The target is serine O-acetyltransferase from Prevotella.

Target sequence: MLVGGVSRFFYQILGLKYQISIHRQTKIGYGLRIVHNGPIVINVSATIGDNVDIYQYTTIGSMFLKAAQIGNNVYIGPSVCIVEDVKIGDGVTIGAGSVIVKDVEEGCTVAGNPAKVISHKEPGRLVWRRWNREWNKYNKK

Starting minibinder: SEELKGYTKKEQAKYYYAQMLLAQRAIEMTKNDPDRDAERRQNEALLASNQASWDKVVAEMQQ

In silico complex, binder last:
Amino acid sequence: MLVGGVSRFFYQILGLKYQISIHRQTKIGYGLRIVHNGPIVINVSATIGDNVDIYQYTTIGSMFLKAAQIGNNVYIGPSVCIVEDVKIGDGVTIGAGSVIVKDVEEGCTVAGNPAKVISHKEPGRLVWRRWNREWNKYNKK
Amino acid sequence: SEELKGYTKKEQAKYYYAQMLLAQRAIEMTKNDPDRDAERRQNEALLASNQASWDKVVAEMQQ
């Protein structure tokens, strides 16, 4: 945990940044959408609810295996960084390039580095399609 | 930084750590593009600066 431990964690994040890295044991709900090509890193200790969109170059990271708990109907824009020990409420919209270091109340839109609440209107507006598990890929045409 | 006003030391450390990750991403994206050497060098400096800030905040948390 001291200085050396953080350096090793930092190196692990760097090694994952070239590819989409989602450990198979990560708890993820239905309807996850990974939009556009590009590196995405999701720490194994993260939890992600249903109908979450994640854009390219976004990292959900952890220093001590307490990665973010992300709710349902969440939009996570490109180049977002969500650090550990935060809860992202249902219906949250996270603008591109945002750095999330605090909990985000459900239904909020946040943006900036560090992120600030910029709106409480239209929760979940950018995650307009719910994944239907009973529809297979051929009904998506 | 004034953007961190009201943040706890732990939140400040998380902010600096995130800045380091962003800088490293930018360095990697520009490493093989000589037309972007200045951009890469700027991000290398940002990485070092944010690492120093992170180190300082972490040391303060342990006092």

Every structure and outcome described here is computed, and none has been measured in an experiment.

What happens when the starting binder changes M to L at position 29?

Prediction: The mutation is tolerated, with no real gain, so the starting design remains the current lead. M29, on the binder's first helix, rests against target Y57, while leucine finds no lasting partner. That contact seems to contribute little here.

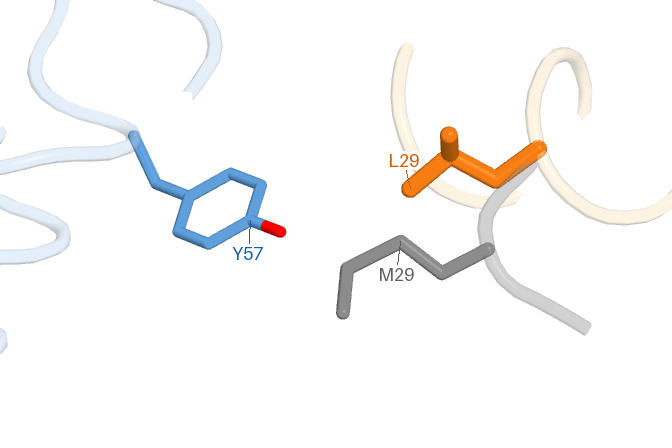
M to L at position 29 beside target Y57, with the old side chain in gray, the new one in orange and the target in blue. Here and below, any dashes link polar atoms that lie close in one sampled model; the text follows the consensus of the predictions, so the two can differ.

How does Q to R at position 62 fare?

Prediction: It scores about level with the current lead and is not kept. Neither side chain at this second-helix position steadily engages the target.

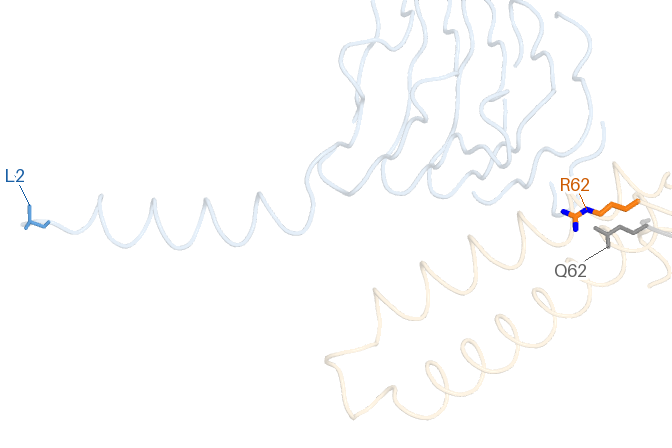
Q to R at position 62, shown with target L2.

What about combining L to K at position 21, R to F at position 25, Q to E at position 42 and D to E at position 55?

Prediction: This is a far better predicted binder, and it becomes the current lead. On the first helix, F25 trades arginine's hydrogen bond to the target Y57 backbone for packing against target P39, Y57 and T58, a surface that plausibly suits an aromatic ring. K21 keeps leucine's contact with target C81 and also reaches T59.

Binder Y17, L22 and W54 gain contacts with target G61, V99 and F64 respectively, while E11 loosens from target K102. Positions 42 and 55, on the second helix, have no steady target partners, so the first-helix mutations are the likelier contributors, though neither is tested alone.

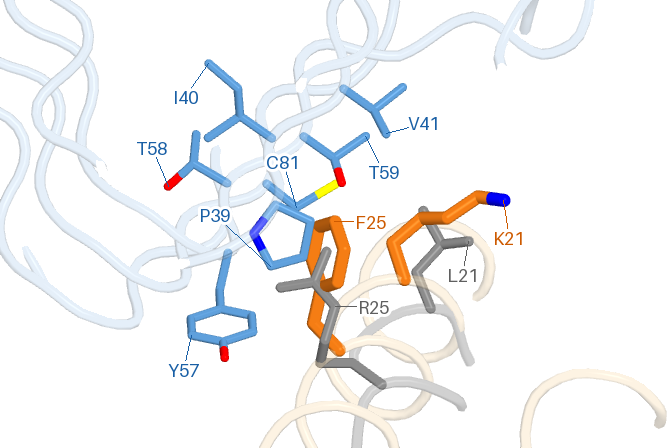
R to F at position 25 and L to K at position 21, with target P39, Y57, T58, T59 and C81.

What comes of E to D at position 3, A to P at position 18 and F to Y at position 25?

Prediction: The candidate scores far below the current lead and cannot be placed reliably on the target. In the lead, loop residue E3 meets target P114, A18 nestles against target C81 and V99, and F25 covers the patch around target Y57. Proline may distort the binding helix, but the other mutations could also matter.

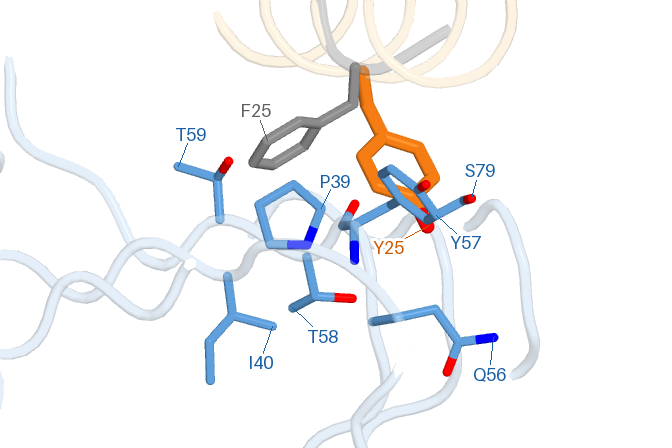
F to Y at position 25, overlaid on the earlier pose near target P39, Y57 and T58.

How about E to Q at position 11, A to D at position 18 and L to I at position 22?

Prediction: The calculation strongly disfavors this set, and no dependable binding arrangement emerges. E11 only grazes target K102 in the lead, whereas A18 and L22 both lean on target V99. Pressing a charged aspartate against that nonpolar surface is probably costly.

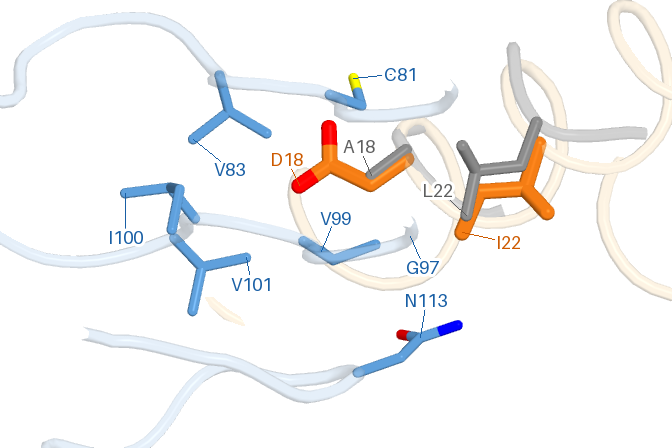
L to I at position 22 and A to D at position 18, overlaid on the earlier pose near target C81 and V99.

What is the effect of Y to L at position 15, Y to F at position 17 and A to M at position 18?

Prediction: They are expected to reduce affinity sharply, and the binder's placement becomes uncertain. The mutations remove the Y15 ring that meets target P114 and the Y17 hydroxyl, the likely source of a hydrogen bond to the target S62 backbone. Methionine may also overfill alanine's space.

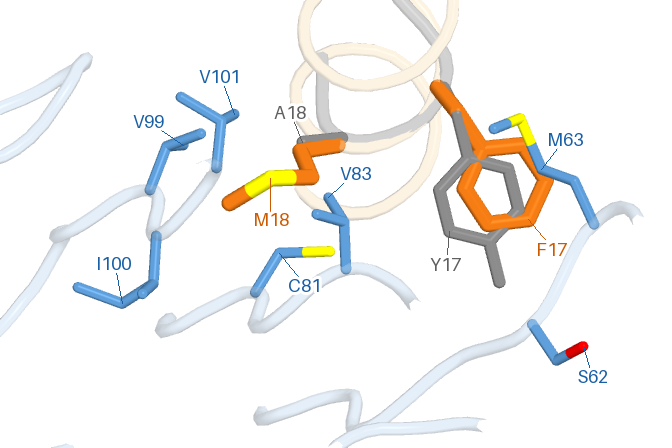
A to M at position 18 and Y to F at position 17, overlaid on the earlier pose near target S62, M63, C81 and V99.

Where does a candidate land with A to I at position 13, K to L at position 21, F to Y at position 25 and M to F at position 29?

Prediction: It scores far below the current lead, with no trustworthy complex to inspect. In the lead, A13 skims target M63, K21 meets target T59 and C81, and F25 and M29 share target Y57. Crowding around that tyrosine is possible, but the cause is unresolved.

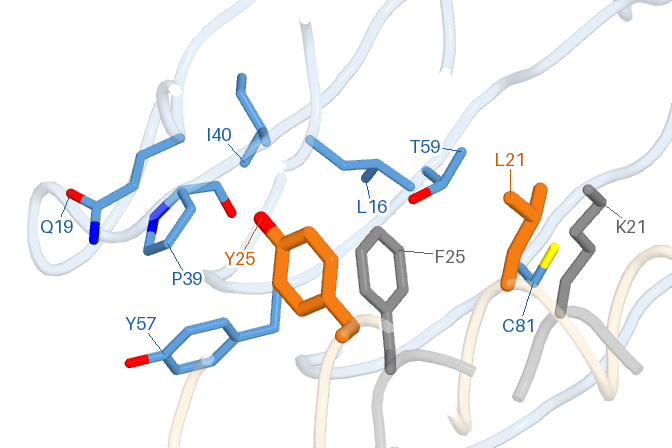
F to Y at position 25 and K to L at position 21, with target P39, Y57, T59 and C81.

What follows from K to R at position 10, E to Q at position 11 and A to Q at position 18?

Prediction: The result is a much poorer predicted binder whose position is unclear. Arginine retains the charge that K10 uses to pair with target D85, and E11 is peripheral. Suspicion therefore falls on fitting glutamine against target C81 and V99.

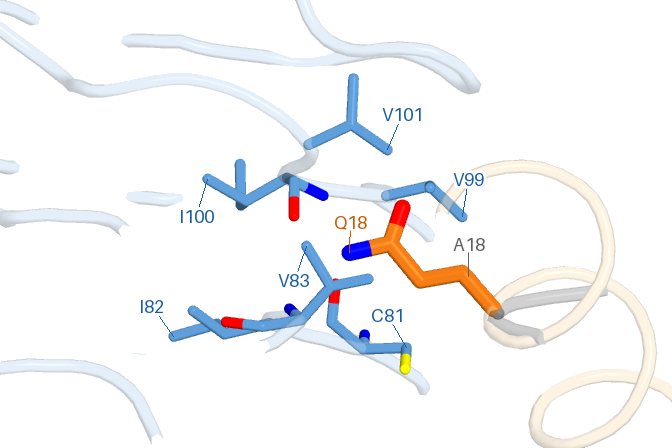
A to Q at position 18, overlaid on the earlier pose near target C81, V83 and V99.

How do Y to F at position 17, Q to L at position 19 and Q to N at position 62 play out?

Prediction: Together they are predicted to be very damaging. F17 lies against target S62 and M63 but lacks tyrosine's hydrogen bond, and L19 cannot replace glutamine's bond to target N113. Position 62 stays unengaged. Binder Y15 gains contacts with target V99 and N113, but A18 loses target V99 and W54 loses target F64. The missing polar groups may help seat the helix.

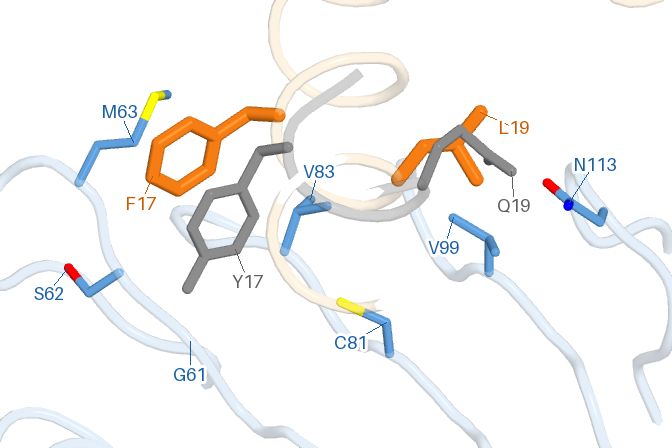
Y to F at position 17 and Q to L at position 19, with target S62, M63, V99 and N113.

What does Y to F at position 15 do alone?

Prediction: It is heavily disfavored by the calculation. The ring keeps target P114 and adds N113, while binder K14 loses its salt bridge to target D85. These modest changes do not readily explain so large a drop.

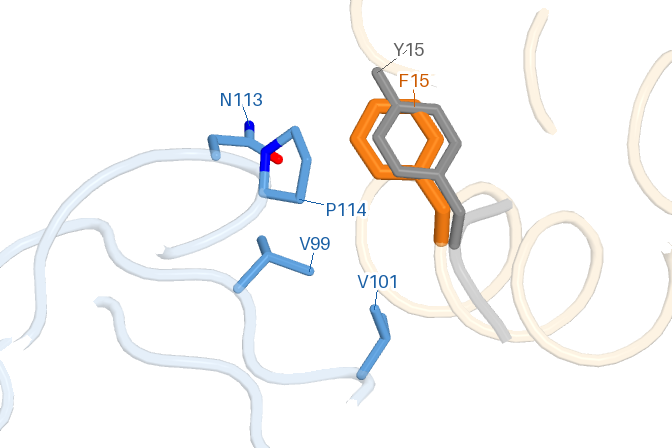
Y to F at position 15, with target N113 and P114.

What about E to D at position 11, A to L at position 13, K to R at position 14 and F to I at position 25?

Prediction: Affinity is expected to fall steeply. R14 retains target V83 and the D85 salt bridge, but gives up lysine's contacts with target E84 and V101, including a backbone hydrogen bond. I25 reaches only Y57 of the target patch that phenylalanine covers, and binder V58 loses target F64. Positions 11 and 13 remain marginal. Preserving charge or greasiness may not suffice when shape changes.

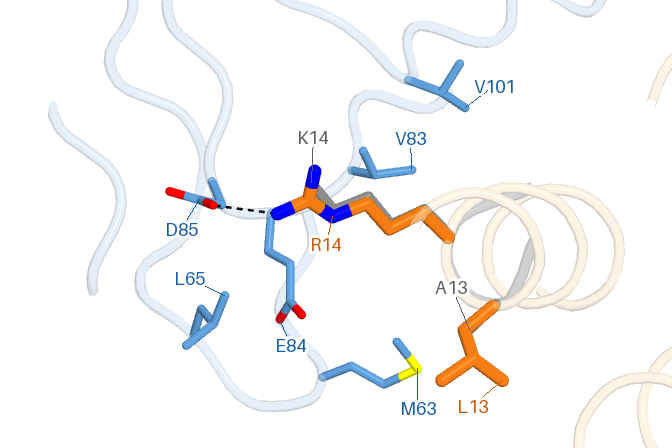
K to R at position 14 and A to L at position 13, with target M63, V83, E84, D85 and V101.

How does the binder respond to Y to F at position 17, K to L at position 21 and N to D at position 32?

Prediction: It scores far below the current lead and shifts on the target. F17 keeps only target M63, while L21 exchanges target T59 for F10 and retains C81. Binder A18 and L22 both leave target V99, and W54 leaves target F64. Loop position 32 stays out of contact, so the helix mutations more likely drive the movement.

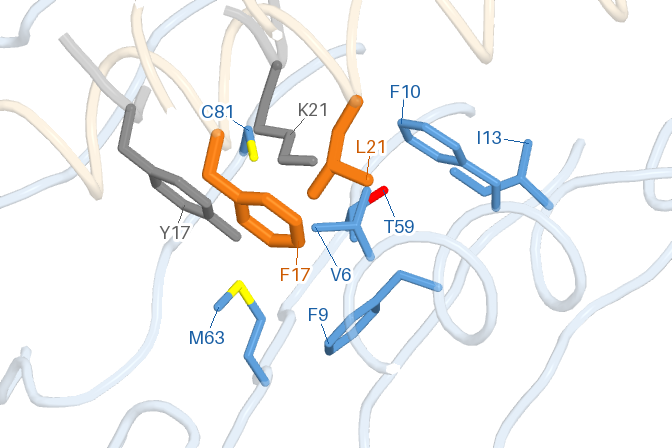
Y to F at position 17 and K to L at position 21, with target F10, T59, M63 and C81.

What if Y to F at position 17 comes with Q to L at position 19 and F to Y at position 25?

Prediction: This is a far poorer predicted binder, with no reliable docking geometry. It removes the groups that hydrogen-bond to target S62 and N113 and adds a hydroxyl near target P39 and Y57. Their effects cannot be separated.

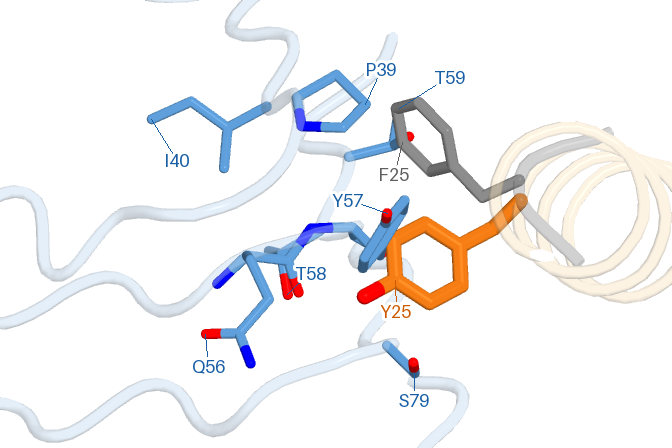
F to Y at position 25, overlaid on the earlier pose near target P39, Y57 and T58.

What does K to Y at position 10 do alone?

Prediction: The mutation is expected to enhance affinity, and this candidate becomes the current lead. Early in the first helix, lysine's salt bridge to target D85 gives way to a tyrosine that lies against target M63 and E84 and hydrogen-bonds to E84. Binder K14 loses its own D85 bridge but bonds to the target V101 backbone, and Y17 gains target V83. A ring with a polar tip seems to suit this spot better than a flexible positive charge.

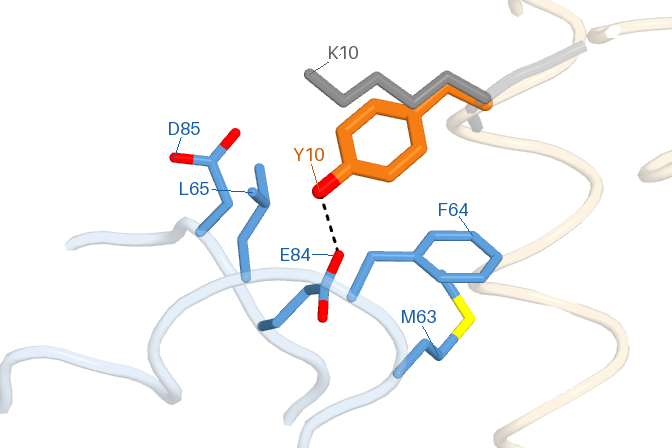
K to Y at position 10, with target M63, E84 and D85.

What results from Y to F at position 15, L to I at position 47 and A to P at position 48?

Prediction: The calculation favors the combination, and all three mutations enter the current lead. F15 again adds target N113 to its P114 contact. Binder Y10, E11 and Y17 gain packing with target D85, K102 and S62 respectively, while second-helix positions 47 and 48 have no steady partners before or after.

The same mutation at position 15 is strongly disfavored alone in the previous lead, so context appears to matter. Y10 or the second-helix changes could be responsible, but the contacts do not say which.

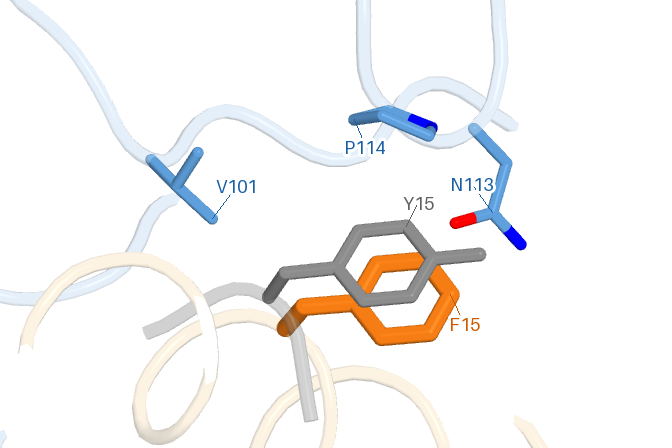
Y to F at position 15, with target V101, N113 and P114.

How about A to L at position 13, A to N at position 18, Q to R at position 24 and Q to E at position 51?

Prediction: The set is predicted to be highly damaging, leaving the binding mode undefined. In the lead, Q24 rests on target I13, while A13 and Q51 just brush target M63 and F9 respectively. Asparagine may be too large and polar for A18's place against target C81 and V99.

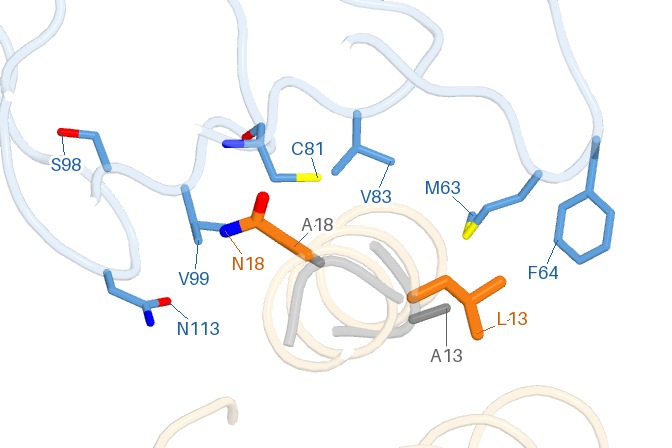
A to N at position 18 and A to L at position 13, overlaid on the earlier pose near target M63, C81 and V99.

What happens with Y to F at position 17, Q to L at position 19, K to L at position 21 and E to D at position 55?

Prediction: The candidate scores far below the current lead. The hydrogen bonds to target S62 and N113 disappear, L21 keeps target C81 without T59, and position 55 stays uninvolved. Binder Y10 loses packing against target M63 and E84, and A18 loses target V99. New links from Y10 to target D85 and from M29 to target P39 apparently cannot compensate.

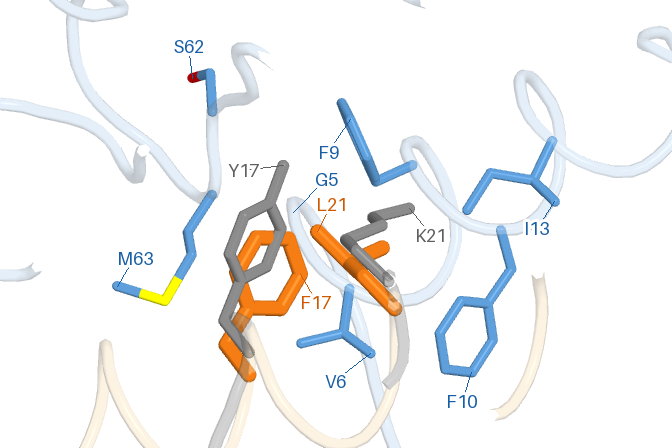
Y to F at position 17 and K to L at position 21, with target F9, F10, S62 and M63.

What is the effect of Y to F at position 7, A to I at position 13, Y to D at position 17 and K to E at position 21?

Prediction: A large reduction in affinity is expected, and the binder moves. In its opening loop, F7 keeps tyrosine's partners and joins E3 in reaching target K116. Along the helix, however, I13 and D17 have no steady contacts, E21 leaves target T59 and C81 to graze M63, and Y10 swaps target M63 and E84 for D85. Short aspartate is probably a poor substitute for the broad Y17 ring.

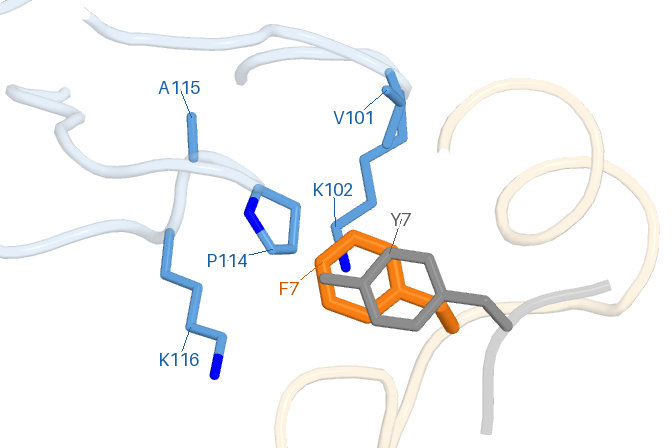
Y to F at position 7, with target V101, K102, P114 and K116.

How do Y to L at position 10, Y to Q at position 17, Q to R at position 19 and M to L at position 20 fare?

Prediction: They are strongly disfavored, and the calculation yields no convincing placement. Both tyrosines around target M63 are gone, as are the side chains that meet target N113 and F9. Losing the rings plausibly matters, though no single cause is isolated.

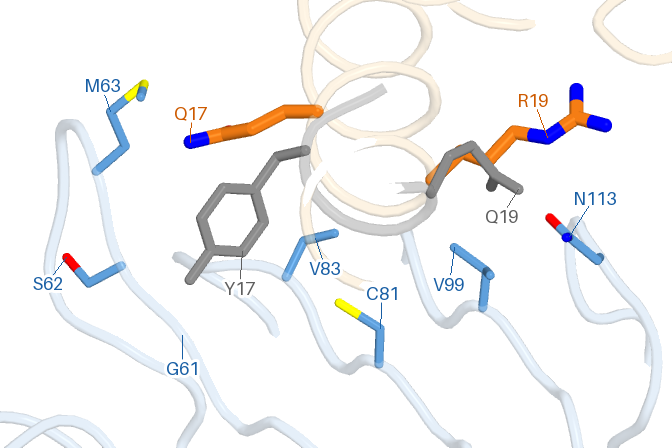
Y to Q at position 17 and Q to R at position 19, with target S62, M63, V83 and N113.

The best design overall carries Y10, F15, K21, F25, E42, I47, P48 and E55. It is a far better predicted binder than the start, with a confidently modelled interface.

Final sequence: SEELKGYTKYEQAKFYYAQMKLAQFAIEMTKNDPDRDAERRENEALIPSNQASWEKVVAEMQQ

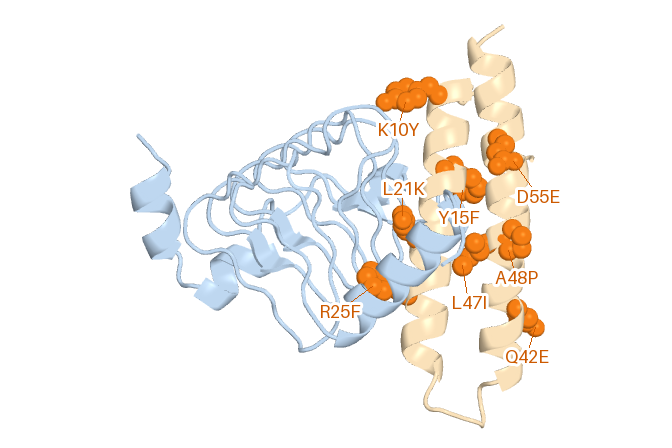
The whole final complex, with the target in pale blue, the binder in pale orange and side chains that differ from the start as orange spheres.

For this target, the predictions favor an interface carried by the binder's first helix, supported by loop residue Y7 near target V101 and P114 and by second-helix W54 and V58 on target F64. They favor tyrosines at positions 10 and 17, which combine packing around target M63 with hydrogen bonds, and phenylalanine at 25 against target P39 and Y57. Lysines at 14 and 21 offer long chains for packing, with K14 also bonding to the target backbone. Small A18 and nonpolar L22 fit against target C81 and V99, and Q19 bonds to target N113. Phenylalanine at 15 is favored only in context.

The predictions argue against proline or larger side chains at 18, removing the hydrogen-bonding groups at 17 and 19, and replacing K14, K21 or F25. These warnings all come from candidates with several mutations, so they describe patterns in the calculations rather than isolated effects.